# Side-chain chemistry at the interface of a nanobody with thioredoxin peroxidase

The target is thioredoxin peroxidase, with the sequence: MRSLRLGAKRFSVLSARRIAVGDAIPSAQLSKRGPGDTVDIAERVKAGKHLIVGVPGAFSPACSASHVPGYLVAWKTLHDKGVEGIHVVAVNDAFVTSAWAQSLGAEGSLEILADPAGEFTRAIDMEFDASKFFGNPRSKRYAMLVEDGRVKKIFLEPDSTGLDVSRAEEVARNI

The starting binder, a nanobody numbered sequentially along its chain, is: DVQLQASGGGSVQAGGSLRLSCVASQNLYSLDIVGWYRQVPGSQRERVALIDSELSNYAGSVEGRFTISRDNAKNSIYLQMNNLKPEDSAVYYCRAFDGGDYWGQGTQVTVSS

Here is the predicted structure of the unmutated complex.
């Protein structure tokens, strides 16, 4: 019997299957500067080469001290390899992610996007139960190389929150 | 745990220079990203400069004036600050990460007109 979780989109309904190489990035509204300032991530990455970077939480130690700052340091190297945009996604509200983007000095380099209801994160099956540390479900740590709207490579941390394969240095070395 | 000891702050006239130092309690080569942040009262800390093993990154407001460097033999991270402006006045903190997030105690930089 099919699940009663009805998605209008085949990919979204089957979100029990994790996004894989070759899959299209699903449509989802993510917030930039405030709750009413949204972008569709699928449209954002529809053309060209992009990185989508999932993080467990804005302002958290690894995200703020190392993971995202690594992409600032590697930005020129990634751009020279054809990456046109780097989109960081966190399951937080847009007020938090906007303040976080300012603290990181990300303007003009990285796009910091909020997934406040976790809709995108669930649609690609990257949600994990982070209640013990964060009080709610959050995103696993990952990086995805996307070319013309389709996944080309996935760097998913095996323990959900570690910082190894999704580090900017590792991604830059492997794309 | 990593302990970070920041120093080198002080008062200078606009156009002057200062060099900040941050000494780490363990080998820097094992640290992932190290850098300098600054904070004025009433504001959040903001990135000034970052460095990994090969590359550095600067906030736009300091690019061309500040240079971050590291000396692994001395377990030290430096920030050379040239052509200082009054808006550079802040407490400067070094930061390192190696599974934990570590901050220095800060050093005050005051730039007068």
């Amino acid at each position: 019997m099919r699940s009663l979780r009805l998605g209008a989109k085949r990919f979204s309904v089957l979100s029990a299957r994790r996004i894989a190489v070759g899959d299209a990035i699903p449509s989802a509204q993510l917030s930039k500067r405030g709750p009413g300032d949204t972008v569709d991530i699928a449209e954002r990455v529809k053309a060209g080469k992009h990185l989508i970077v999932g993080v467990p939480g804005a302002f958290s130690p690894a995200c703020s001290a190392s993971h995202v700052p690594g992409y600032l340091v590697a930005w020129k190297t990634l751009h020279d390899k054809g990456v046109e945009g780097i989109h960081v996604v966190a399951v937080n509200d847009a007020f938090v992610t906007s303040a976080w983007a300012q603290s990181l000095g990300a303007e003009g380099s990285l796009e910091i996007l909020a997934d406040p209801a976790g809709e995108f994160t669930r649609a690609i099956d990257m949600e994990f139960d982070a209640s013990k540390f964060f009080g709610n479900p959050r995103s696993k740590r990952y990086a995805m190389l996307v070319e013309d709207g389709r996944v080309k490579k996935i760097f998913l941390e095996p323990d959900s929150t570690g910082l190894d394969v999704s580090r900017a240095e590792e991604v830059a070395r492997n794309i | 745990d990593v302990q970070l000891q920041a120093s080198g702050g002080g008062s200078v006239q606009a156009g002057g220079s200062l060099r900040l130092s941050c000494v780490a309690s363990q080998n820097l080569y094992s640290l992932d990203i190290v850098g300098w942040y600054r904070q004025v009262p009433g504001s959040q800390r903001e990135r000034v400069a970052l460095i990994d093993s090969e590359l550095s990154n600067y906030a736009g407001s300091v690019e061309g004036r500040f240079t971050i460097s590291r000396d692994n033999a001395k377990n030290s991270i430096y920030l050379q600050m040239n052509n200082l402006k009054p808006e550079d006045s802040a407490v400067y903190y070094c930061r390192a990460f190696d599974g934990g997030d570590y901050w220095g105690q800060g050093t005050q930089v005051t730039v007068s007109s």

All structures and binding effects here are model predictions, and experiments might show otherwise.

## Arg95 in CDR3 and Asn57 in CDR2

The binder mutation R95Y is predicted to be strongly deleterious. In the parent sequence, at this stage the starting design, Arg95 hydrogen-bonds to the backbone of the target's Ser64 and rests against its Ala65. The tyrosine variant cannot be placed reliably on the target. A rigid ring may be a poor substitute for a flexible chain ending in a charged hydrogen-bond donor.

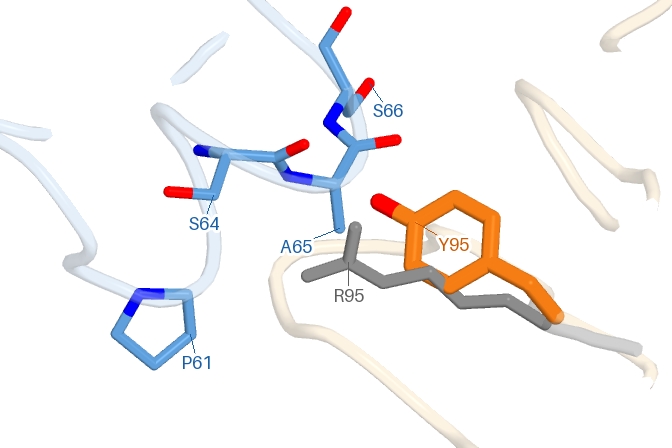
R95Y overlaid on the parent's pose near Pro61, Ser64, Ala65 and Ser66, with the old side chain gray, the new one orange and target residues blue. Throughout, dashed lines are the polar contacts of just the one model drawn; the discussion ignores those that don't recur across predictions.

With R95L, predicted affinity decreases. Leucine could in principle cover the target's Ala65, but its side chain cannot hydrogen-bond to Ser64, and the variant's binding mode is uncertain.

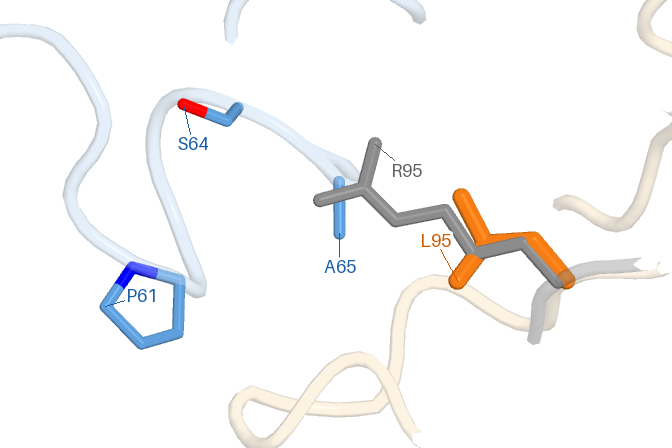
R95L overlaid on the parent's pose, beside the target's Pro61, Ser64 and Ala65.

In CDR2, N57F makes the modelled interaction much weaker. The binder's Asn57 touches Leu72 and Val73 of a target helix and hydrogen-bonds to the Leu72 backbone. Phenylalanine yields no dependable pose, which suggests that a small polar group suits this spot despite its hydrophobic neighbours.

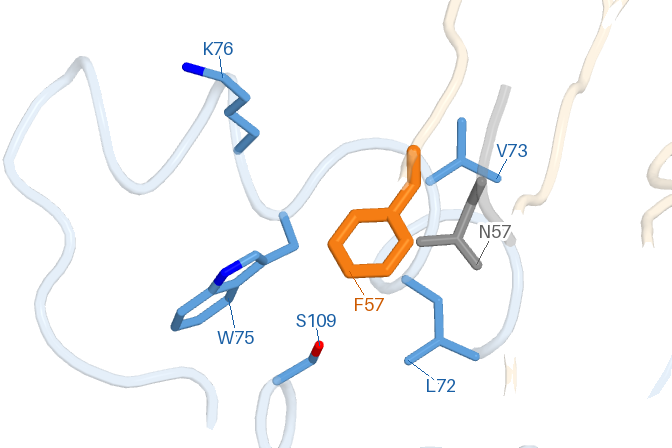
N57F with the target's Leu72, Val73, Trp75, Lys76 and Ser109.

Back in CDR3, R95M is predicted to destabilize the complex severely. Methionine has much of arginine's flexibility but no donor for the target's Ser64 backbone. Its pose is unresolved, so a long chain alone appears insufficient.

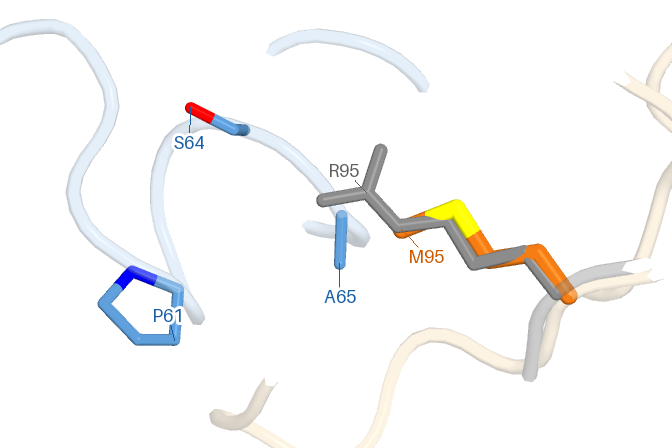
R95M superimposed on the parent's pose, near the target's Pro61, Ser64 and Ala65.

A large decrease in predicted affinity also follows R95N, again without a reliable placement. Asparagine can donate hydrogen bonds, but it is short and neutral. These substitutions together suggest that the position needs arginine's combination of reach, charge and donor groups. The parent sequence remains unchanged.

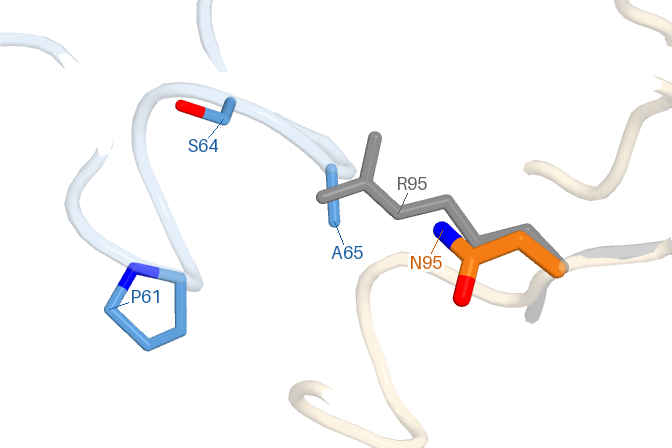
R95N in the parent's pose, alongside the target's Pro61, Ser64 and Ala65.

## Position 32 in CDR1 and position 50 in CDR2

D32F is predicted to be beneficial. The binder's Asp32 hydrogen-bonds to the target's Ser66 but lies near the similarly charged Glu169. Phe32 has no persistent target contact, so the gain may come from relieving repulsion, or from the shift in pose that accompanies the mutation. The binder's Ile33 moves from the target's Ser66 and Gly70 to Pro69. In the framework, Tyr37 now lies against the target's Leu104 and hydrogen-bonds to its backbone, while Arg47 loses contact with the target's Leu72. This variant becomes the parent sequence.

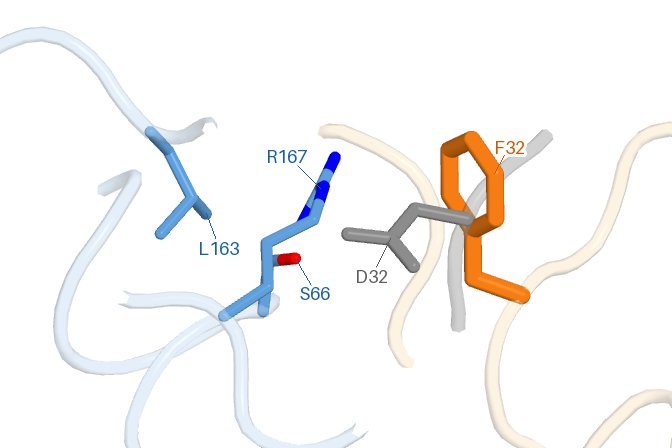
D32F with the target's Ser66, Leu163 and Arg167.

On this Phe32 background, L50I sharply weakens the modelled interaction. The binder's Leu50 sits against the target's Leu72 and Val73, whereas the isoleucine variant has no well-defined pose. Isoleucine is similarly hydrophobic but branches closer to the backbone, a shape this background may not accommodate. Leu50 stays in the parent.

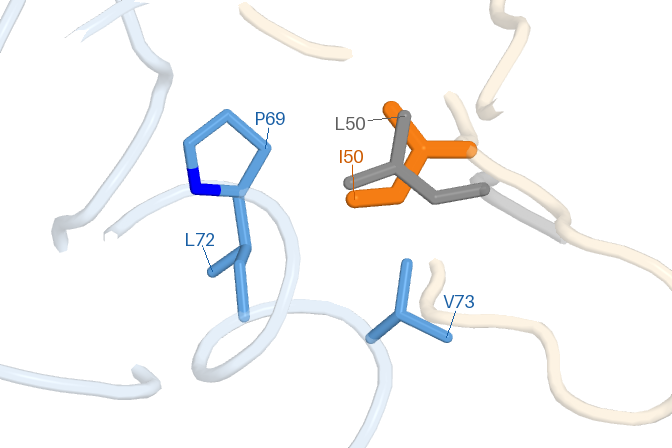
L50I in the Phe32 background, with the target's Pro69, Leu72 and Val73.

Predicted affinity increases with F32K. Where phenylalanine had no lasting partner, lysine approaches the target's Arg167, a like charge, and a hydrogen bond between the binder's Gln44 and the target's Gln102 disappears. These contacts do not explain the gain, although a flexible, charged side chain may suit an exposed position better than an unburied ring. Lys32 is carried forward.

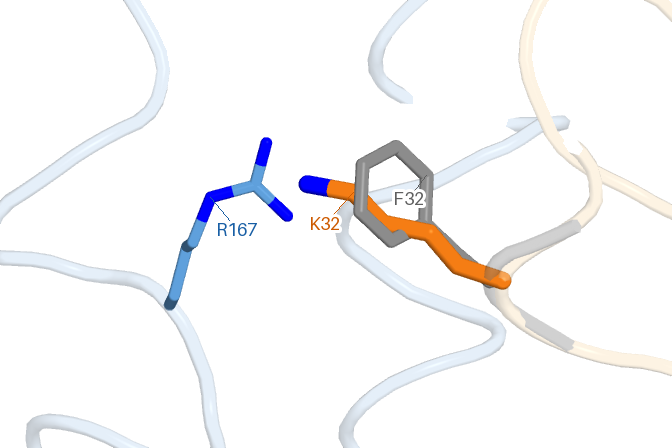
F32K and the target's Arg167.

When L50I is repeated with Lys32 present, it is predicted to stabilize the complex. Ile50 keeps leucine's contacts with the target's Leu72 and Val73. The binder's Arg47 regains Leu72 but gives up a hydrogen bond to the target's Glu107 backbone, and the binder's Asn57 no longer nestles against Leu72 and Val73. The same mutation thus has opposite predicted effects in backgrounds differing only at position 32, perhaps because that residue alters how CDR2 meets the helix. The parent sequence now carries D32K+L50I.

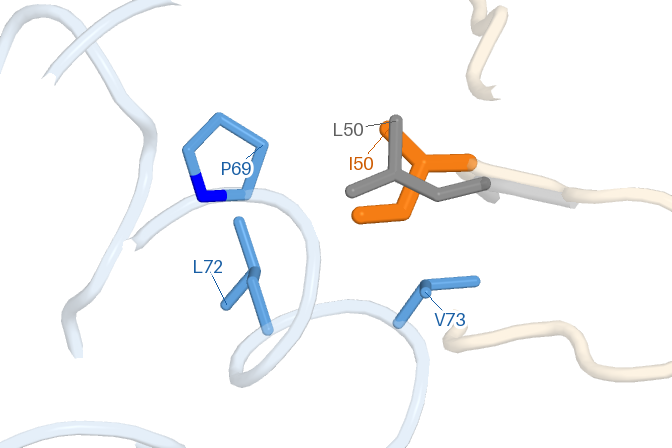
L50I in the Lys32 background, with the target's Pro69, Leu72 and Val73.

## CDR2 around the target's Val73

D52Y is predicted to be highly deleterious. The binder's Asp52 lies against the target's Val73, and with tyrosine in its place the binding mode becomes uncertain. The ring may be too large, or the loop may depend on the aspartate for its shape.

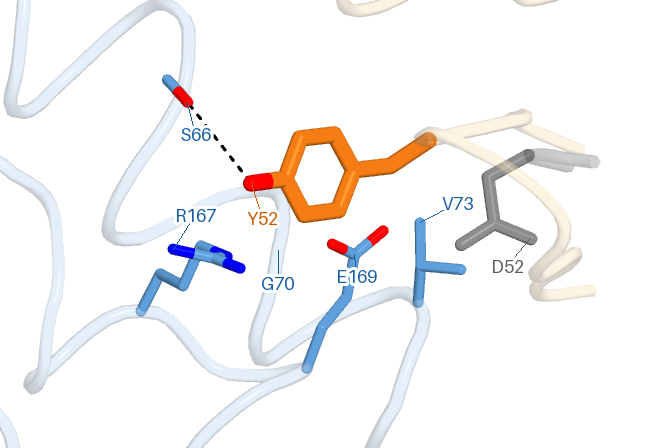
D52Y among the target's Ser66, Gly70, Val73, Arg167 and Glu169.

The modelled interaction also gets much weaker with S56F. The binder's Ser56 only grazes the target's Val73, and the phenylalanine variant has no trustworthy pose. A marginal contact need not mean that there is room for a larger residue.

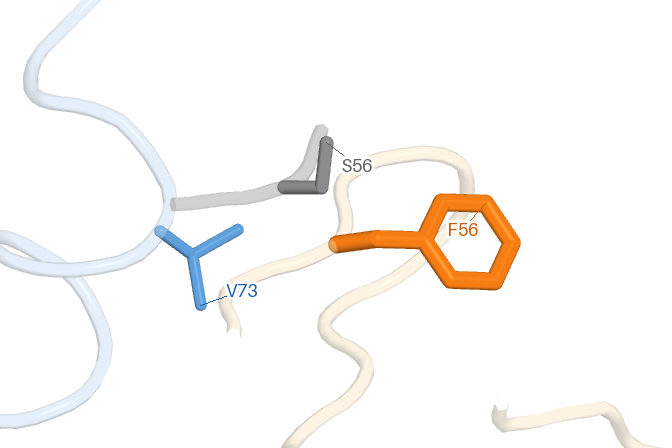
S56F beside the target's Val73.

L55I causes a steep decrease in predicted affinity. The binder's Leu55 spans Val73, Ala74 and Thr77 on the target helix, whereas isoleucine retains only Val73. Leucine's branch lies farther from the backbone, which probably lets it cover the next helical turn. None of these mutations enters the parent sequence.

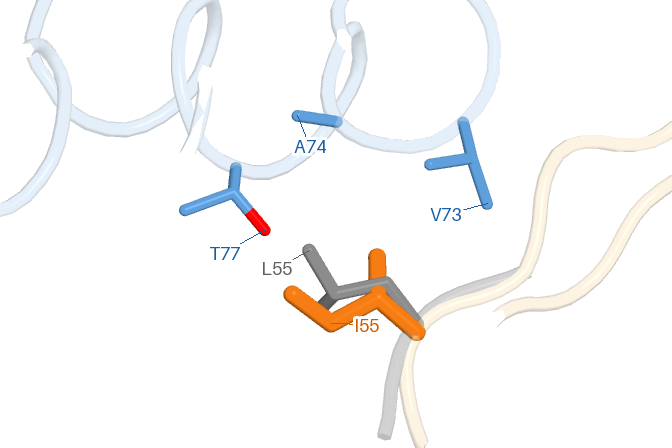
L55I with the target's Val73, Ala74 and Thr77.

## CDR3 beside the target's Ser103

R95F is predicted to destabilize the complex markedly. In the current parent, the binder's Arg95 hydrogen-bonds to the backbone of the target's Ser103, having changed partners from Ser64. Phenylalanine cannot supply this bond, and the variant is not placed with any certainty. Arginine appears to matter in both poses and is retained.

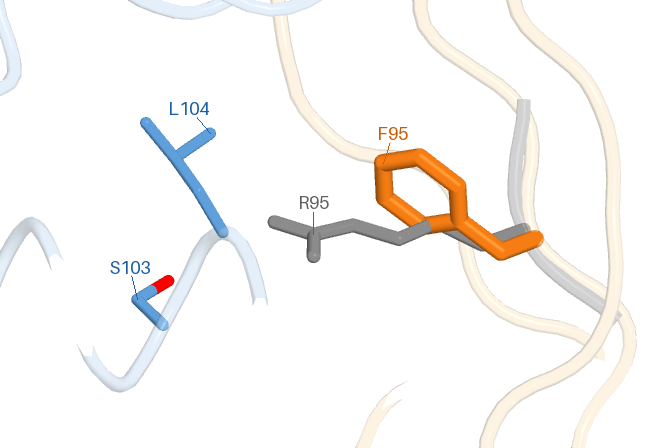
R95F overlaid on the parent's pose, near the target's Ser103 and Leu104.

## CDR1 and CDR2 along the target's Pro69–Val73 stretch

With D52I, predicted affinity decreases greatly. Isoleucine might seem a natural partner for the target's Val73, which the binder's Asp52 touches, yet no reliable pose emerges. Taken with the tyrosine variant, this suggests a need for small size or acidity at position 52.

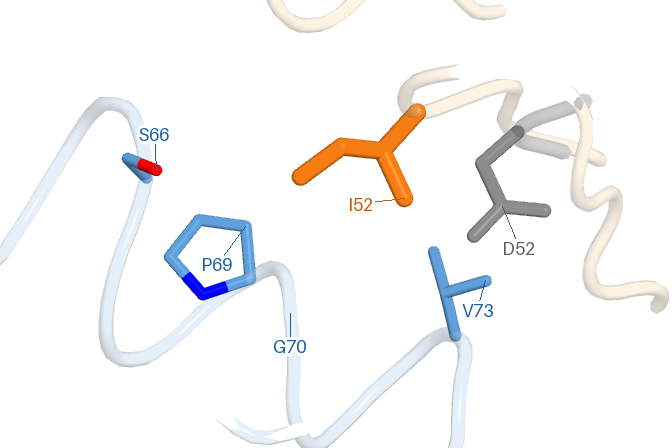
D52I with the target's Ser66, Pro69, Gly70 and Val73.

In CDR1, I33L is predicted to be deleterious. Leucine meets the target's Pro69 and Val73 just as isoleucine does, and the binder's Asn57 even regains its close contact with the target's Leu72. The contacts leave the loss unexplained, though isoleucine's branching may give a closer fit.

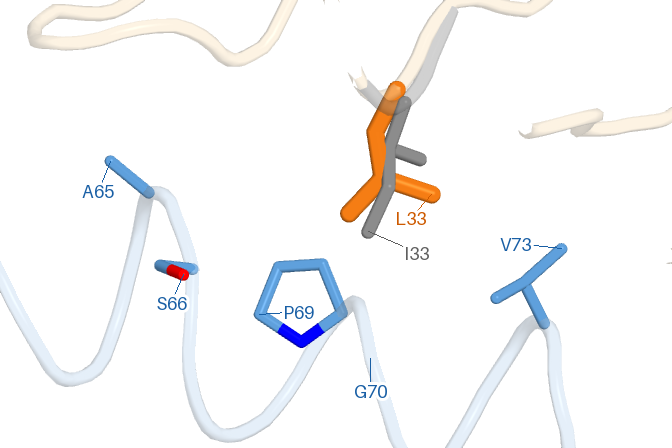
I33L among the target's Ala65, Ser66, Pro69, Gly70 and Val73.

K32Y leaves the modelled interaction far weaker. Lysine merely lies near the target's Arg167, while tyrosine rests against Arg167 and Glu169 and hydrogen-bonds to the Glu169 backbone. The binder's Asn57 also recovers the target's Leu72 and Val73. However, the binder's Tyr37 no longer lies against Leu104, its Arg45 loses a backbone hydrogen bond to Gln102, and its Leu55 leaves Val73. The new CDR1 attachment may draw the nanobody away from more valuable contacts.

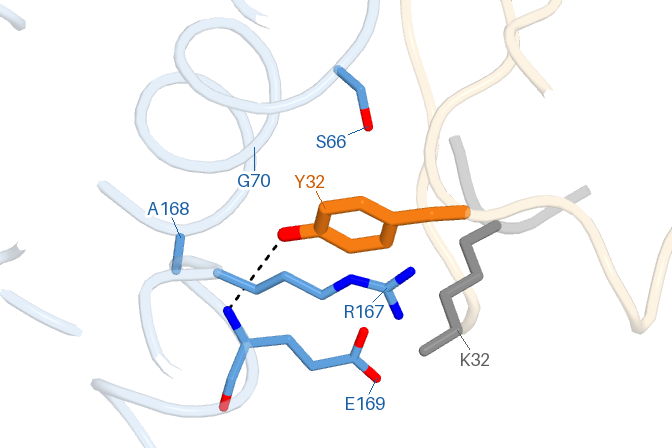
K32Y with the previous binder overlaid on the new pose, near the target's Ser66, Gly70, Arg167, Ala168 and Glu169.

S56L is predicted to be strongly deleterious. Like phenylalanine, leucine replaces the binder serine's glancing contact with the target's Val73 and leaves the pose uncertain. Hydrophobic bulk seems poorly tolerated here, whether aromatic or aliphatic. The parent sequence keeps Asp52, Ile33, Lys32 and Ser56.

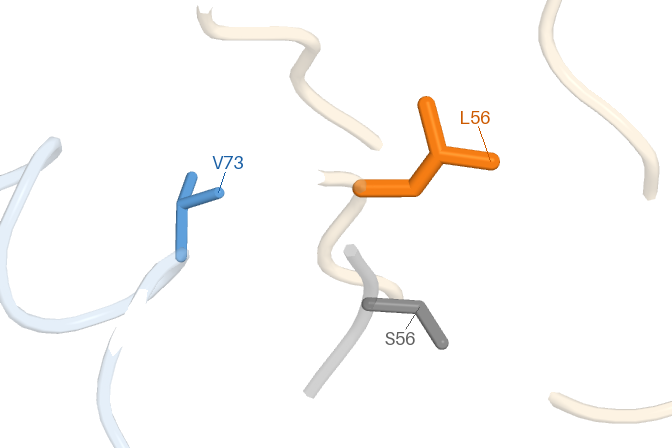
S56L next to the target's Val73.

## The interface as a whole

The best design overall carries D32K+L50I, has a confidently modelled interface and shows a large increase in predicted affinity over the start. Its sequence is: DVQLQASGGGSVQAGGSLRLSCVASQNLYSLKIVGWYRQVPGSQRERVAIIDSELSNYAGSVEGRFTISRDNAKNSIYLQMNNLKPEDSAVYYCRAFDGGDYWGQGTQVTVSS

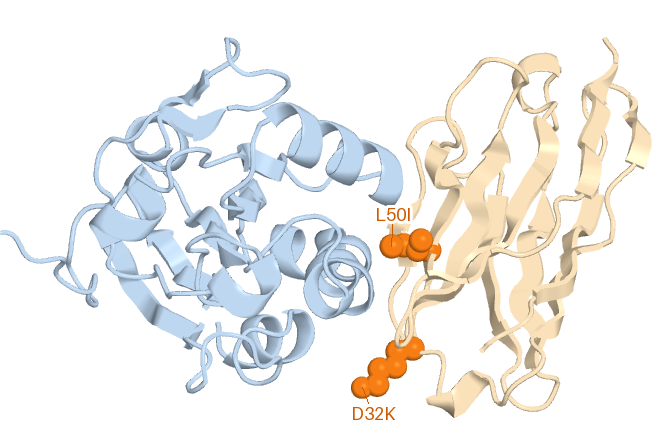
The whole final complex, with the target pale blue, the binder pale orange and side chains that differ from the start as orange spheres.

The predictions favor a binder that covers the target's helical surface from Pro69 to Thr77 with precisely shaped aliphatic side chains. Ile33 meets Pro69 and Val73, Ile50 meets Leu72 and Val73, and Leu55 extends across Val73, Ala74 and Thr77. Leucine and isoleucine are not interchangeable at these positions, and isoleucine is favored at 50 with Lys32 but not with Phe32.

Around this patch, the predictions favor polar groups that reach the target's backbone: Arg95 at Ser103 and Asn57 at Leu72, the latter also bonding to Ser109. The framework engages the target's Gln102–Gly105 segment through Tyr37, Gln44, Arg45 and Arg47, and the binder's Phe97 covers the target's Ala65, Pro69 and Leu104, although none of these binder residues is tested by mutation.

At binder position 32, lysine is the most favored of the residues tried, even though tyrosine makes more direct contact. The predictions argue against an aspartate there near the target's Glu169, against replacing Arg95, and against bulky hydrophobic groups in place of the binder's small, polar Asp52, Ser56 and Asn57.